Client: What surface of the target does this minibinder cover?

Consultant: It lies across the strands of an FeS cluster biogenesis domain-containing protein from the Terrabacteria group, covering a largely hydrophobic patch bordered by acidic residues. Every structure and outcome here is a computed prediction, untested by experiment.

Client: The target sequence is: MIWGVKLITITETAAGKLKGILDEEGQPEAALRVIVVPSGQGAQYMLALEDAPKSDDLVLSENGVRVVVDTDSLPLLDGAEIDYADSLDRSGFVISNPNIAPTGGGCACGGNCGCGAAH

The starting binder, 83 residues long, is: GPSEEEIYEEWIEKNRDKARKILKNFRRARRRFLRETGLAESRSAEEVLEALPKSPDFFAIFYLNNNPDFMINFMRVILRKLQ

Backbone model:
């Protein structure tokens, strides 16, 4: 059990959506940099197209998608998972991150949360 | 404590290279949005930014949380500081 090397993962569903978007943008071979932005209610996460990873970046391949993380962000992203949620009036990527408390409740609403957090 | 805008401004100043990558992605998303909707290129960045949260594919490239208010407010600060 080596927790300090657990890395970010991307589900098959999310990877398929990302590959489709990259194809539509004309960038099928581009990597995606994960950017962590602190906020007053925890962290927010963004992706950016990356064509020139640095030598000290961590580059991963998850389900056919290349992901780039700089060394400063690694402790904040250890064990994080990117998924894709689809609903009737909204679809979008979501991230779960065990190192940072989720906005609005701290856990999945299927647990013992009484706070009204969204799924 | 500092306001959300003050937190964003500080982060952008310390992370200008990452902020520029985010701005480049917004410009790509804006171009895609205008193409898909047929709207004129003359629309301001702020007009487009307020419309984008209704398009889930825009968030697929830029934003991994389900919080459109963060995206709008953060991008306004990016646009102000870097354009």
């Amino acid at each position: 059990m080596i927790w300090g090397v657990k890395l970010i993962t991307i589900t098959e569903t999310a990877a398929g959506k990302l590959k489709g978007i990259l194809d539509e943008e004309g960038q099928p071979e581009a990597a995606l940099r994960v950017i962590v932005v602190p906020s007053g209610q925890g962290a927010q996460y963004m992706l950016a197209l990356e064509d020139a990873p640095k030598s000290d970046d961590l580059v991963l391949s998850e389900n056919g998608v290349r992901v780039v993380v700089d060394t400063d962000s690694l402790p904040l992203l250890d064990g994080a998972e990117i998924d894709y949620a689809d609903s009737l009036d909204r679809s979008g990527f979501v991230i779960s991150n065990p190192n940072i408390a989720p906005t609005g409740g701290g856990c999945a609403c299927g647990g013992n949360c009484g706070c009204g957090a969204a799924h | 404590g500092p306001s959300e805008e003050e937190i964003y401004e500080e982060w952008i100043e310390k992370n200008r290279d990452k902020a520029r990558k985010i701005l480049k992605n917004f410009r790509r998303a804006r171009r895609r949005f205008l193409r898909e909707t047929g709207l004129a290129e003359s629309r301001s960045a702020e007009e487009v930014l307020e419309a984008l949260p209704k398009s889930p594919d825009f968030f697929a490239i830029f934003y991994l949380n389900n919080n459109p208010d963060f995206m709008i407010n953060f991008m306004r600060v990016i646009l102000r500081k870097l354009q």

How do they fit together?

Consultant: Binder W11 in helix 1, I22 in helix 2, and F70 and F74 in helix 5 cover the patch formed by target I35, V37 and M46. Helix 4 and the following loop run alongside target Y45 and L47. At the rim, binder K18, K21 and R32 form salt bridges. Each variant is compared with its parent, the best design so far.

Client: What happens with P56→S in helix 4 and N65→S in the following loop?

Consultant: Predicted affinity is about the same, so the starting design remains the parent. Both original residues only graze the target. Binder position 56 gives up its faint contact with target S91 and G92, while S65 still brushes target Y45 and F93. Binder L64 loses a backbone hydrogen bond to target Y45 without evident cost.

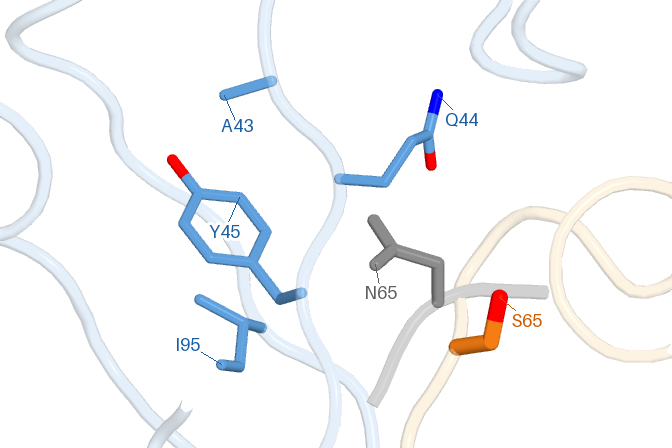
Binder N65→S, with the old side chain gray, the new one orange, and target A43, Q44, Y45 and I95 blue. Dashes in these pictures mark polar contacts in a single prediction; the text counts only contacts that most of the models share.

Client: And N25→T in helix 2, with L64→V in the loop?

Consultant: This variant is predicted to bind more tightly and becomes the parent. Binder T25, like the asparagine, rests on target A48 and hydrogen-bonds to the backbone of target L49. The smaller V64 keeps target L47 and I95 but lets go of Y45, I82 and F93. Nearby, binder I61 gains target L32 and L49, and binder F62 gains target M46. Helix 4 may be settling better, though neither change can take the credit alone.

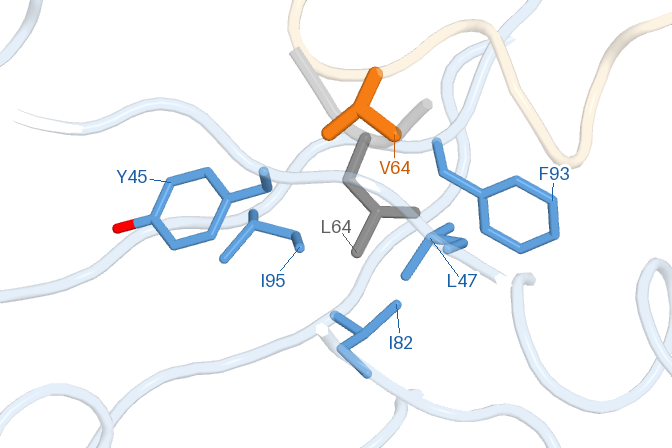
Binder L64→V beside target Y45, L47, I82, F93 and I95.

Client: What about D57→E in helix 4, with Y63→L and V64→L in the loop?

Consultant: Predicted binding is essentially unchanged, and the parent stays. Binder positions 57 and 63 have little contact before or after. Leucine at 64 adds target Y45, M46 and F93 to the valine's contacts, while binder I61 loses target L49. Wider contact at one position need not improve the whole interface.

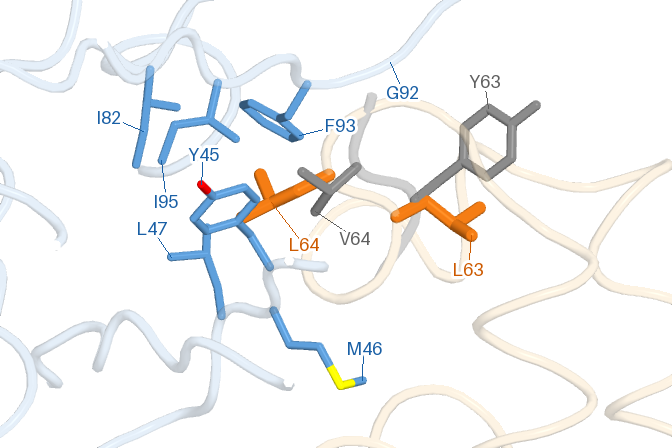
Binder V64→L and Y63→L near target Y45, M46, L47, F93 and I95.

Client: How do W11→L, D57→H and F70→V fare?

Consultant: Predicted affinity is far lower, so none is kept. Binder W11 spans target I35, V37 and P38, whereas leucine reaches only P38. Binder F70 covers target V37, Q44 and M46, whereas valine reaches only Q44. Position 57 has little contact to lose, so the likely cause is that two smaller side chains leave the hydrophobic patch poorly covered.

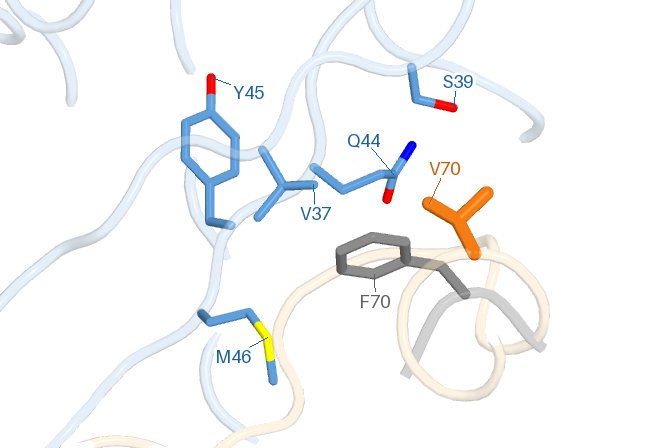
Binder F70→V with target V37, Q44 and M46.

Client: What do I22→E and F70→L do?

Consultant: The variant is predicted to bind far more weakly and is dropped. It has no reliable placement on the target, so its contacts are unknown. In the parent, binder I22 lies against target I35 and M46, where burying a carboxylate would probably be costly. Removing the binder's F70 ring from target V37 and M46 may add to the damage.

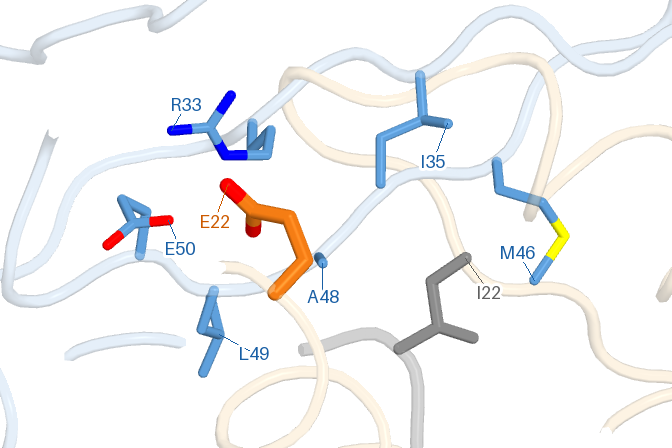
Binder I22→E, overlaid on the parent's pose, near target I35, M46 and A48.

Client: Suppose we take P2→K near the N-terminus, P53→A in helix 3 and Y63→D?

Consultant: Predicted affinity is lower, and the parent stands. Binder positions 2 and 53 make no lasting contact either way, and aspartate loses the tyrosine's light touch on target S91, G92 and F93. The harm may be indirect: binder N65 trades its hydrogen bonds to the target's F93 and I95 backbone for contacts with Q44 and Y45, suggesting a shifted loop.

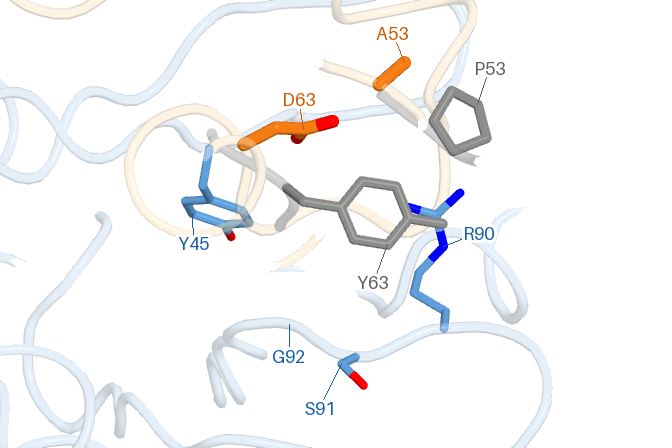
Binder Y63→D and P53→A with target Y45, R90, S91 and G92.

Client: And K18→V in helix 2, together with F70→M?

Consultant: That pair is predicted to bind more weakly and is set aside. Valine keeps the lysine's contact with target I35 but cannot replace its salt bridge to target D70. Methionine holds target Q44 but loses V37 and M46, and binder N67 loses its hydrogen bond to target Q44. Lost charge pairing and thinner hydrophobic cover could both contribute.

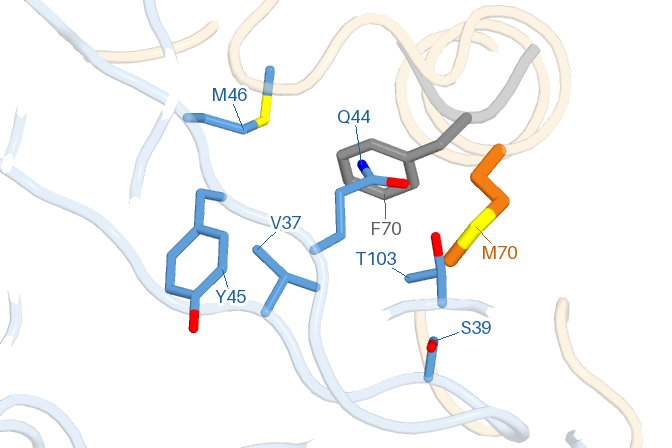
Binder F70→M beside target V37, Q44 and M46.

Client: What comes of E36→H in helix 2, Y63→Q and N65→F?

Consultant: Predicted affinity holds level, so the parent is retained. Binder position 36 stays off the interface, and 63 stays marginal. F65 loses the asparagine's hydrogen bond to target I95, but leans on target R90 and keeps the backbone bond to target F93, which needs no side-chain atoms.

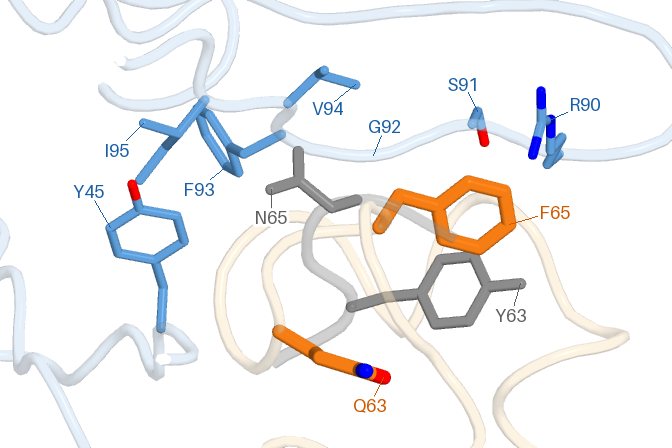
Binder N65→F and Y63→Q near target R90, F93 and I95.

Client: How about K21→L in helix 2 with V64→P?

Consultant: The variant is predicted to bind about as tightly as the parent and is not adopted. Binder K21 forms salt bridges with target E50 and D51; leucine instead lies against target R33, A48, L49 and E50. Proline keeps the valine's contacts and adds target Y45 and F93. The added packing may offset the lost charge pairs.

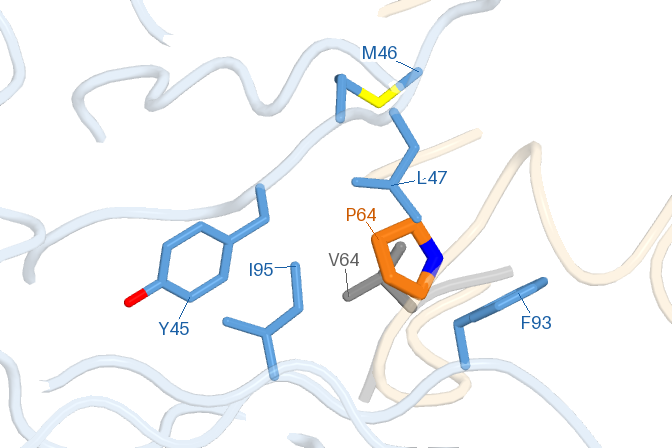
Binder V64→P among target Y45, L47, F93 and I95.

Client: What about W11→Y in helix 1 and R28→H in helix 2?

Consultant: There is little difference in predicted affinity, and the parent stays. Tyrosine loses target I35 but still covers V37 and P38, suggesting that another aromatic ring can do much of the tryptophan's job. Histidine gives up the arginine's hydrogen bond to target Q27 and only skims that edge.

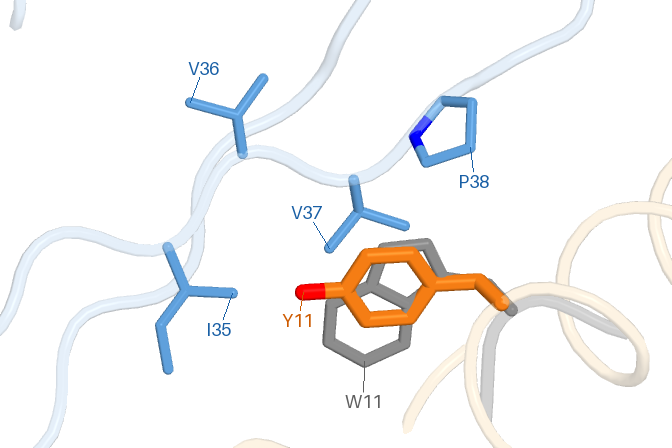
Binder W11→Y with target I35, V36, V37 and P38.

Client: And Y8→W in helix 1, with P56→G and I61→S in helix 4?

Consultant: Predicted affinity is similar, so these are not carried forward. Serine gives up the isoleucine's packing against target L32, L47 and L49. Meanwhile, two formerly marginal binder positions gain hydrogen bonds: W8 to the backbone of target P38, and the G56 backbone to target Y84. These gains may mask a cost at position 61.

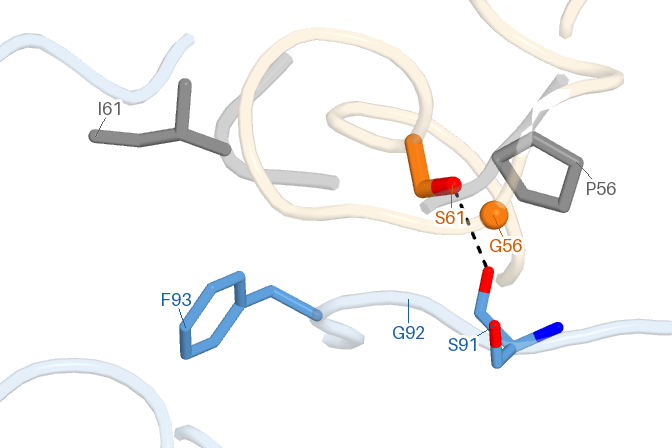
Binder I61→S and P56→G near target S91, G92 and F93, with the parent overlaid on the variant's pose.

Client: What happens with I61→L and F62→L in helix 4, plus M71→F in helix 5?

Consultant: Predicted affinity is higher, and all three changes pass into the new parent. Binder L61 keeps target L32, L47 and L49, adds I21, and forms a backbone hydrogen bond with target L47. Binder positions 62 and 71 touch target M46 both before and after. Leucine branches farther from the backbone than isoleucine and may fit this hollow better, but its effect is not separated from the other two.

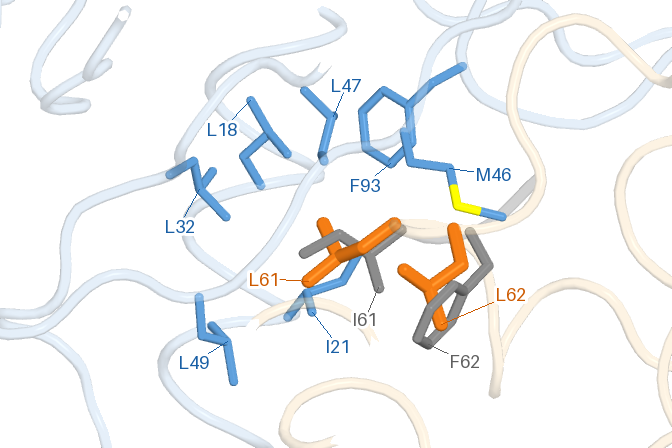
Binder I61→L and F62→L with target I21, L32, M46, L47 and L49.

Client: What do A29→M in helix 2 and N67→P, in the loop before helix 5, give?

Consultant: They give a variant predicted to bind more weakly, so the parent is kept. Binder position 29 only grazes the target with either side chain. Binder N67 hydrogen-bonds to target Q44, and proline, having no side-chain amide, loses that bond. It also restricts the backbone, which may not suit this loop.

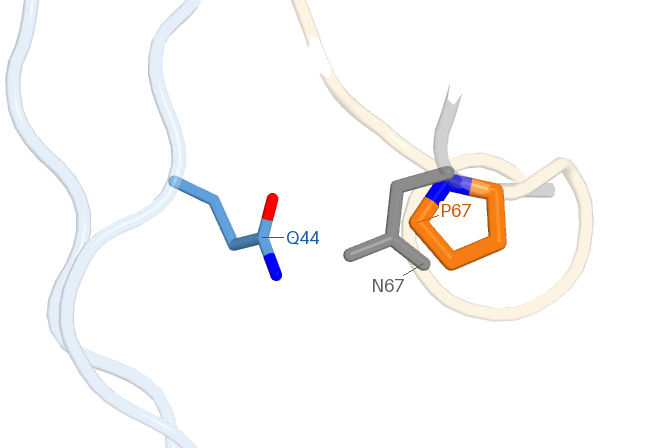
Binder N67→P beside target Q44.

Client: And N67→P with L49→A, in the binder's helix 3?

Consultant: Predicted affinity is again lower, and neither is kept. Binder position 49 has no stable target contact in either form, while the bond to target Q44 disappears as before. Binder Y8 and M75 also slip off target V37 and M46 respectively, and binder E36 approaches the like-charged target E24.

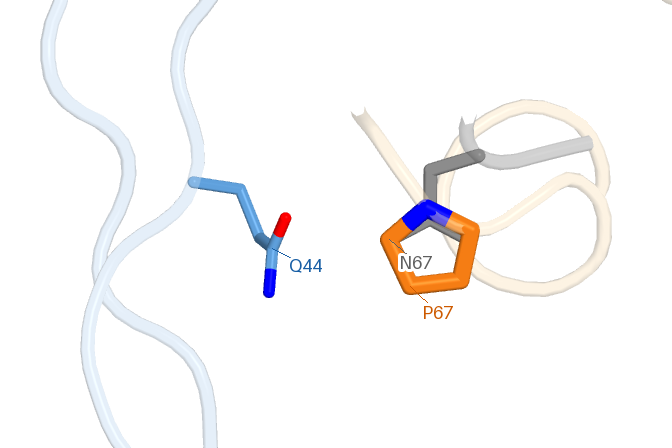
Target Q44 and the binder change N67→P.

Client: What if N67→P comes with S44→P, in the binder loop before helix 3?

Consultant: This too is predicted to bind more weakly, leaving the parent in place. Binder position 44 stays clear of the target, and P67 again lacks the bond to target Q44. Three different companions with the same outcome point to N67→P as the likely cause, whether through the missing bond or the stiffer loop.

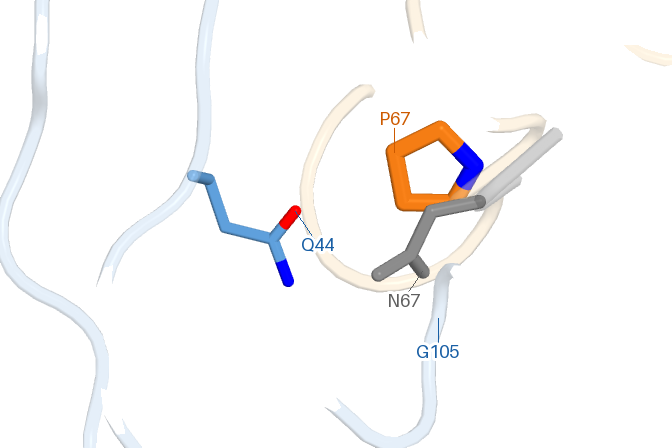
Binder N67→P with target Q44 and G105.

Client: How do R28→L and L61→Y turn out?

Consultant: Predicted affinity is lower, so both are discarded. Leucine at 28 still touches target E25 but loses the arginine's salt bridge and hydrogen bond. Tyrosine at 61 keeps only target I21, losing L32, L47, L49 and the backbone bond, and binder L62 comes off target M46. The ring is plausibly too bulky for the hollow that leucine fills.

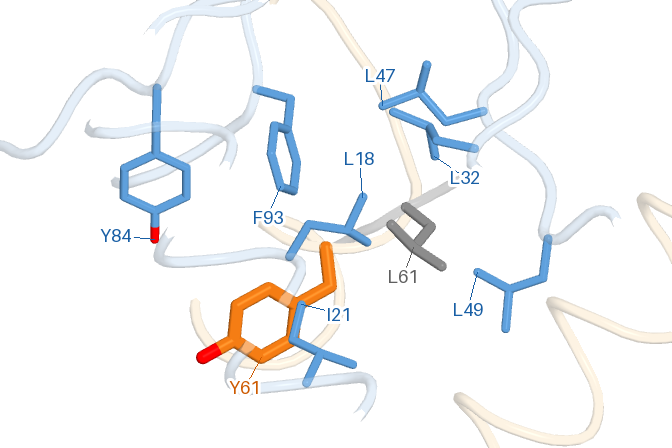
Binder L61→Y near target I21, L32, L47 and L49.

Client: What about Y8→D, W11→I and F71→E?

Consultant: Predicted affinity is far lower, and the parent remains. No dependable bound arrangement emerges, so only the old contacts offer clues. Binder Y8 rests on target V37, W11 on target I35, V37 and P38, and F71 on target M46. Replacing three aromatics, two of them with acids, probably strips cover from this patch and puts charge against nonpolar surface.

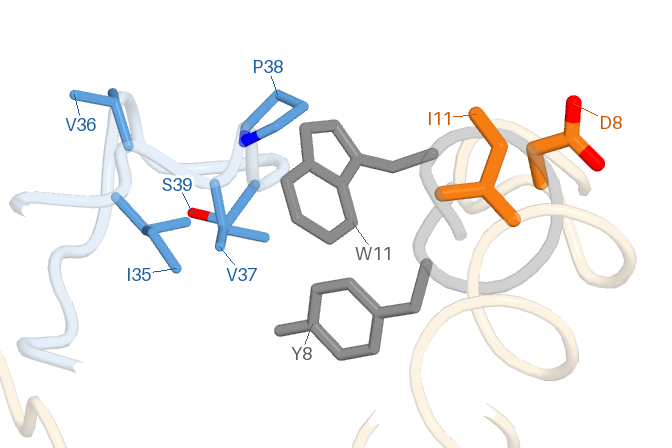
Binder W11→I and Y8→D, superimposed on the parent's pose, with target I35, V37 and P38.

Client: And R28→Y with F74→S in helix 5?

Consultant: The pair is predicted to bind more weakly and is not kept. Tyrosine exchanges the arginine's bonds to target E25 for a hydrogen bond to target Q27 and contact with target L49. Binder F74 covers target V37 and M46, whereas the small, polar serine scarcely reaches M46, and binder M75 loses it too. Uncovering that patch is a likely cause, though the lost salt bridge may also count.

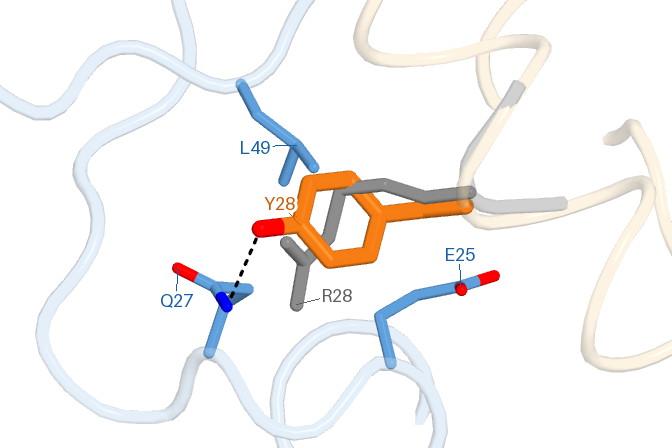
Binder R28→Y beside target E25, Q27 and L49.

Client: Which design comes out best overall?

Consultant: It is the one carrying N25→T, I61→L, F62→L, L64→V and M71→F. Its predicted affinity is far higher than the starting design's, and its interface is modelled with confidence. Its sequence is: GPSEEEIYEEWIEKNRDKARKILKTFRRARRRFLRETGLAESRSAEEVLEALPKSPDFFALLYVNNNPDFFINFMRVILRKLQ

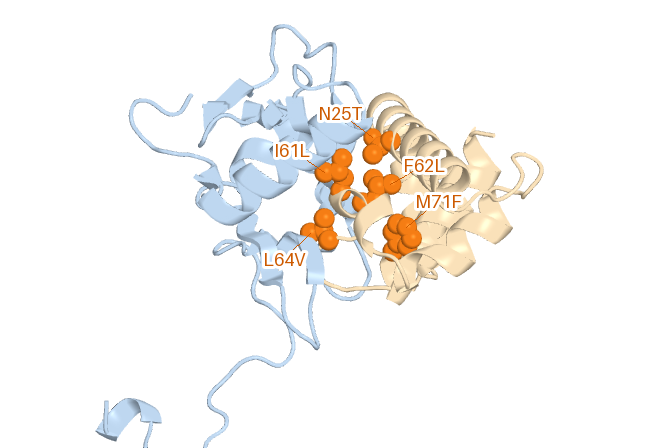
The final complex, with the target pale blue, the binder pale orange, and side chains that differ from the start as orange spheres.

Client: So what does this target want from a binder?

Consultant: The predictions favor broad hydrophobic cover over target I35, V37, P38 and M46. That means aromatics at binder positions 11, 70 and 74 and a nonpolar residue such as isoleucine at 22, supported by Y8, L62, F71 and M75. They also favor leucine at binder position 61, against target I21, L32, L47 and L49, while position 64 accepts valine, leucine or proline.

Around that core, the favored design pairs binder N67 with target Q44, binder K18 with target D70, and binder R28 and R32 with target E25. Binder T25 hydrogen-bonds to the target backbone, and binder positions 21, 56 and 65 appear more forgiving.

The predictions argue against acids facing the hydrophobic patch, replacing the central aromatics with smaller aliphatic or polar residues, a bulky ring at 61, and proline at 67. Because every variant combines changes, each of these single-position preferences remains an inference.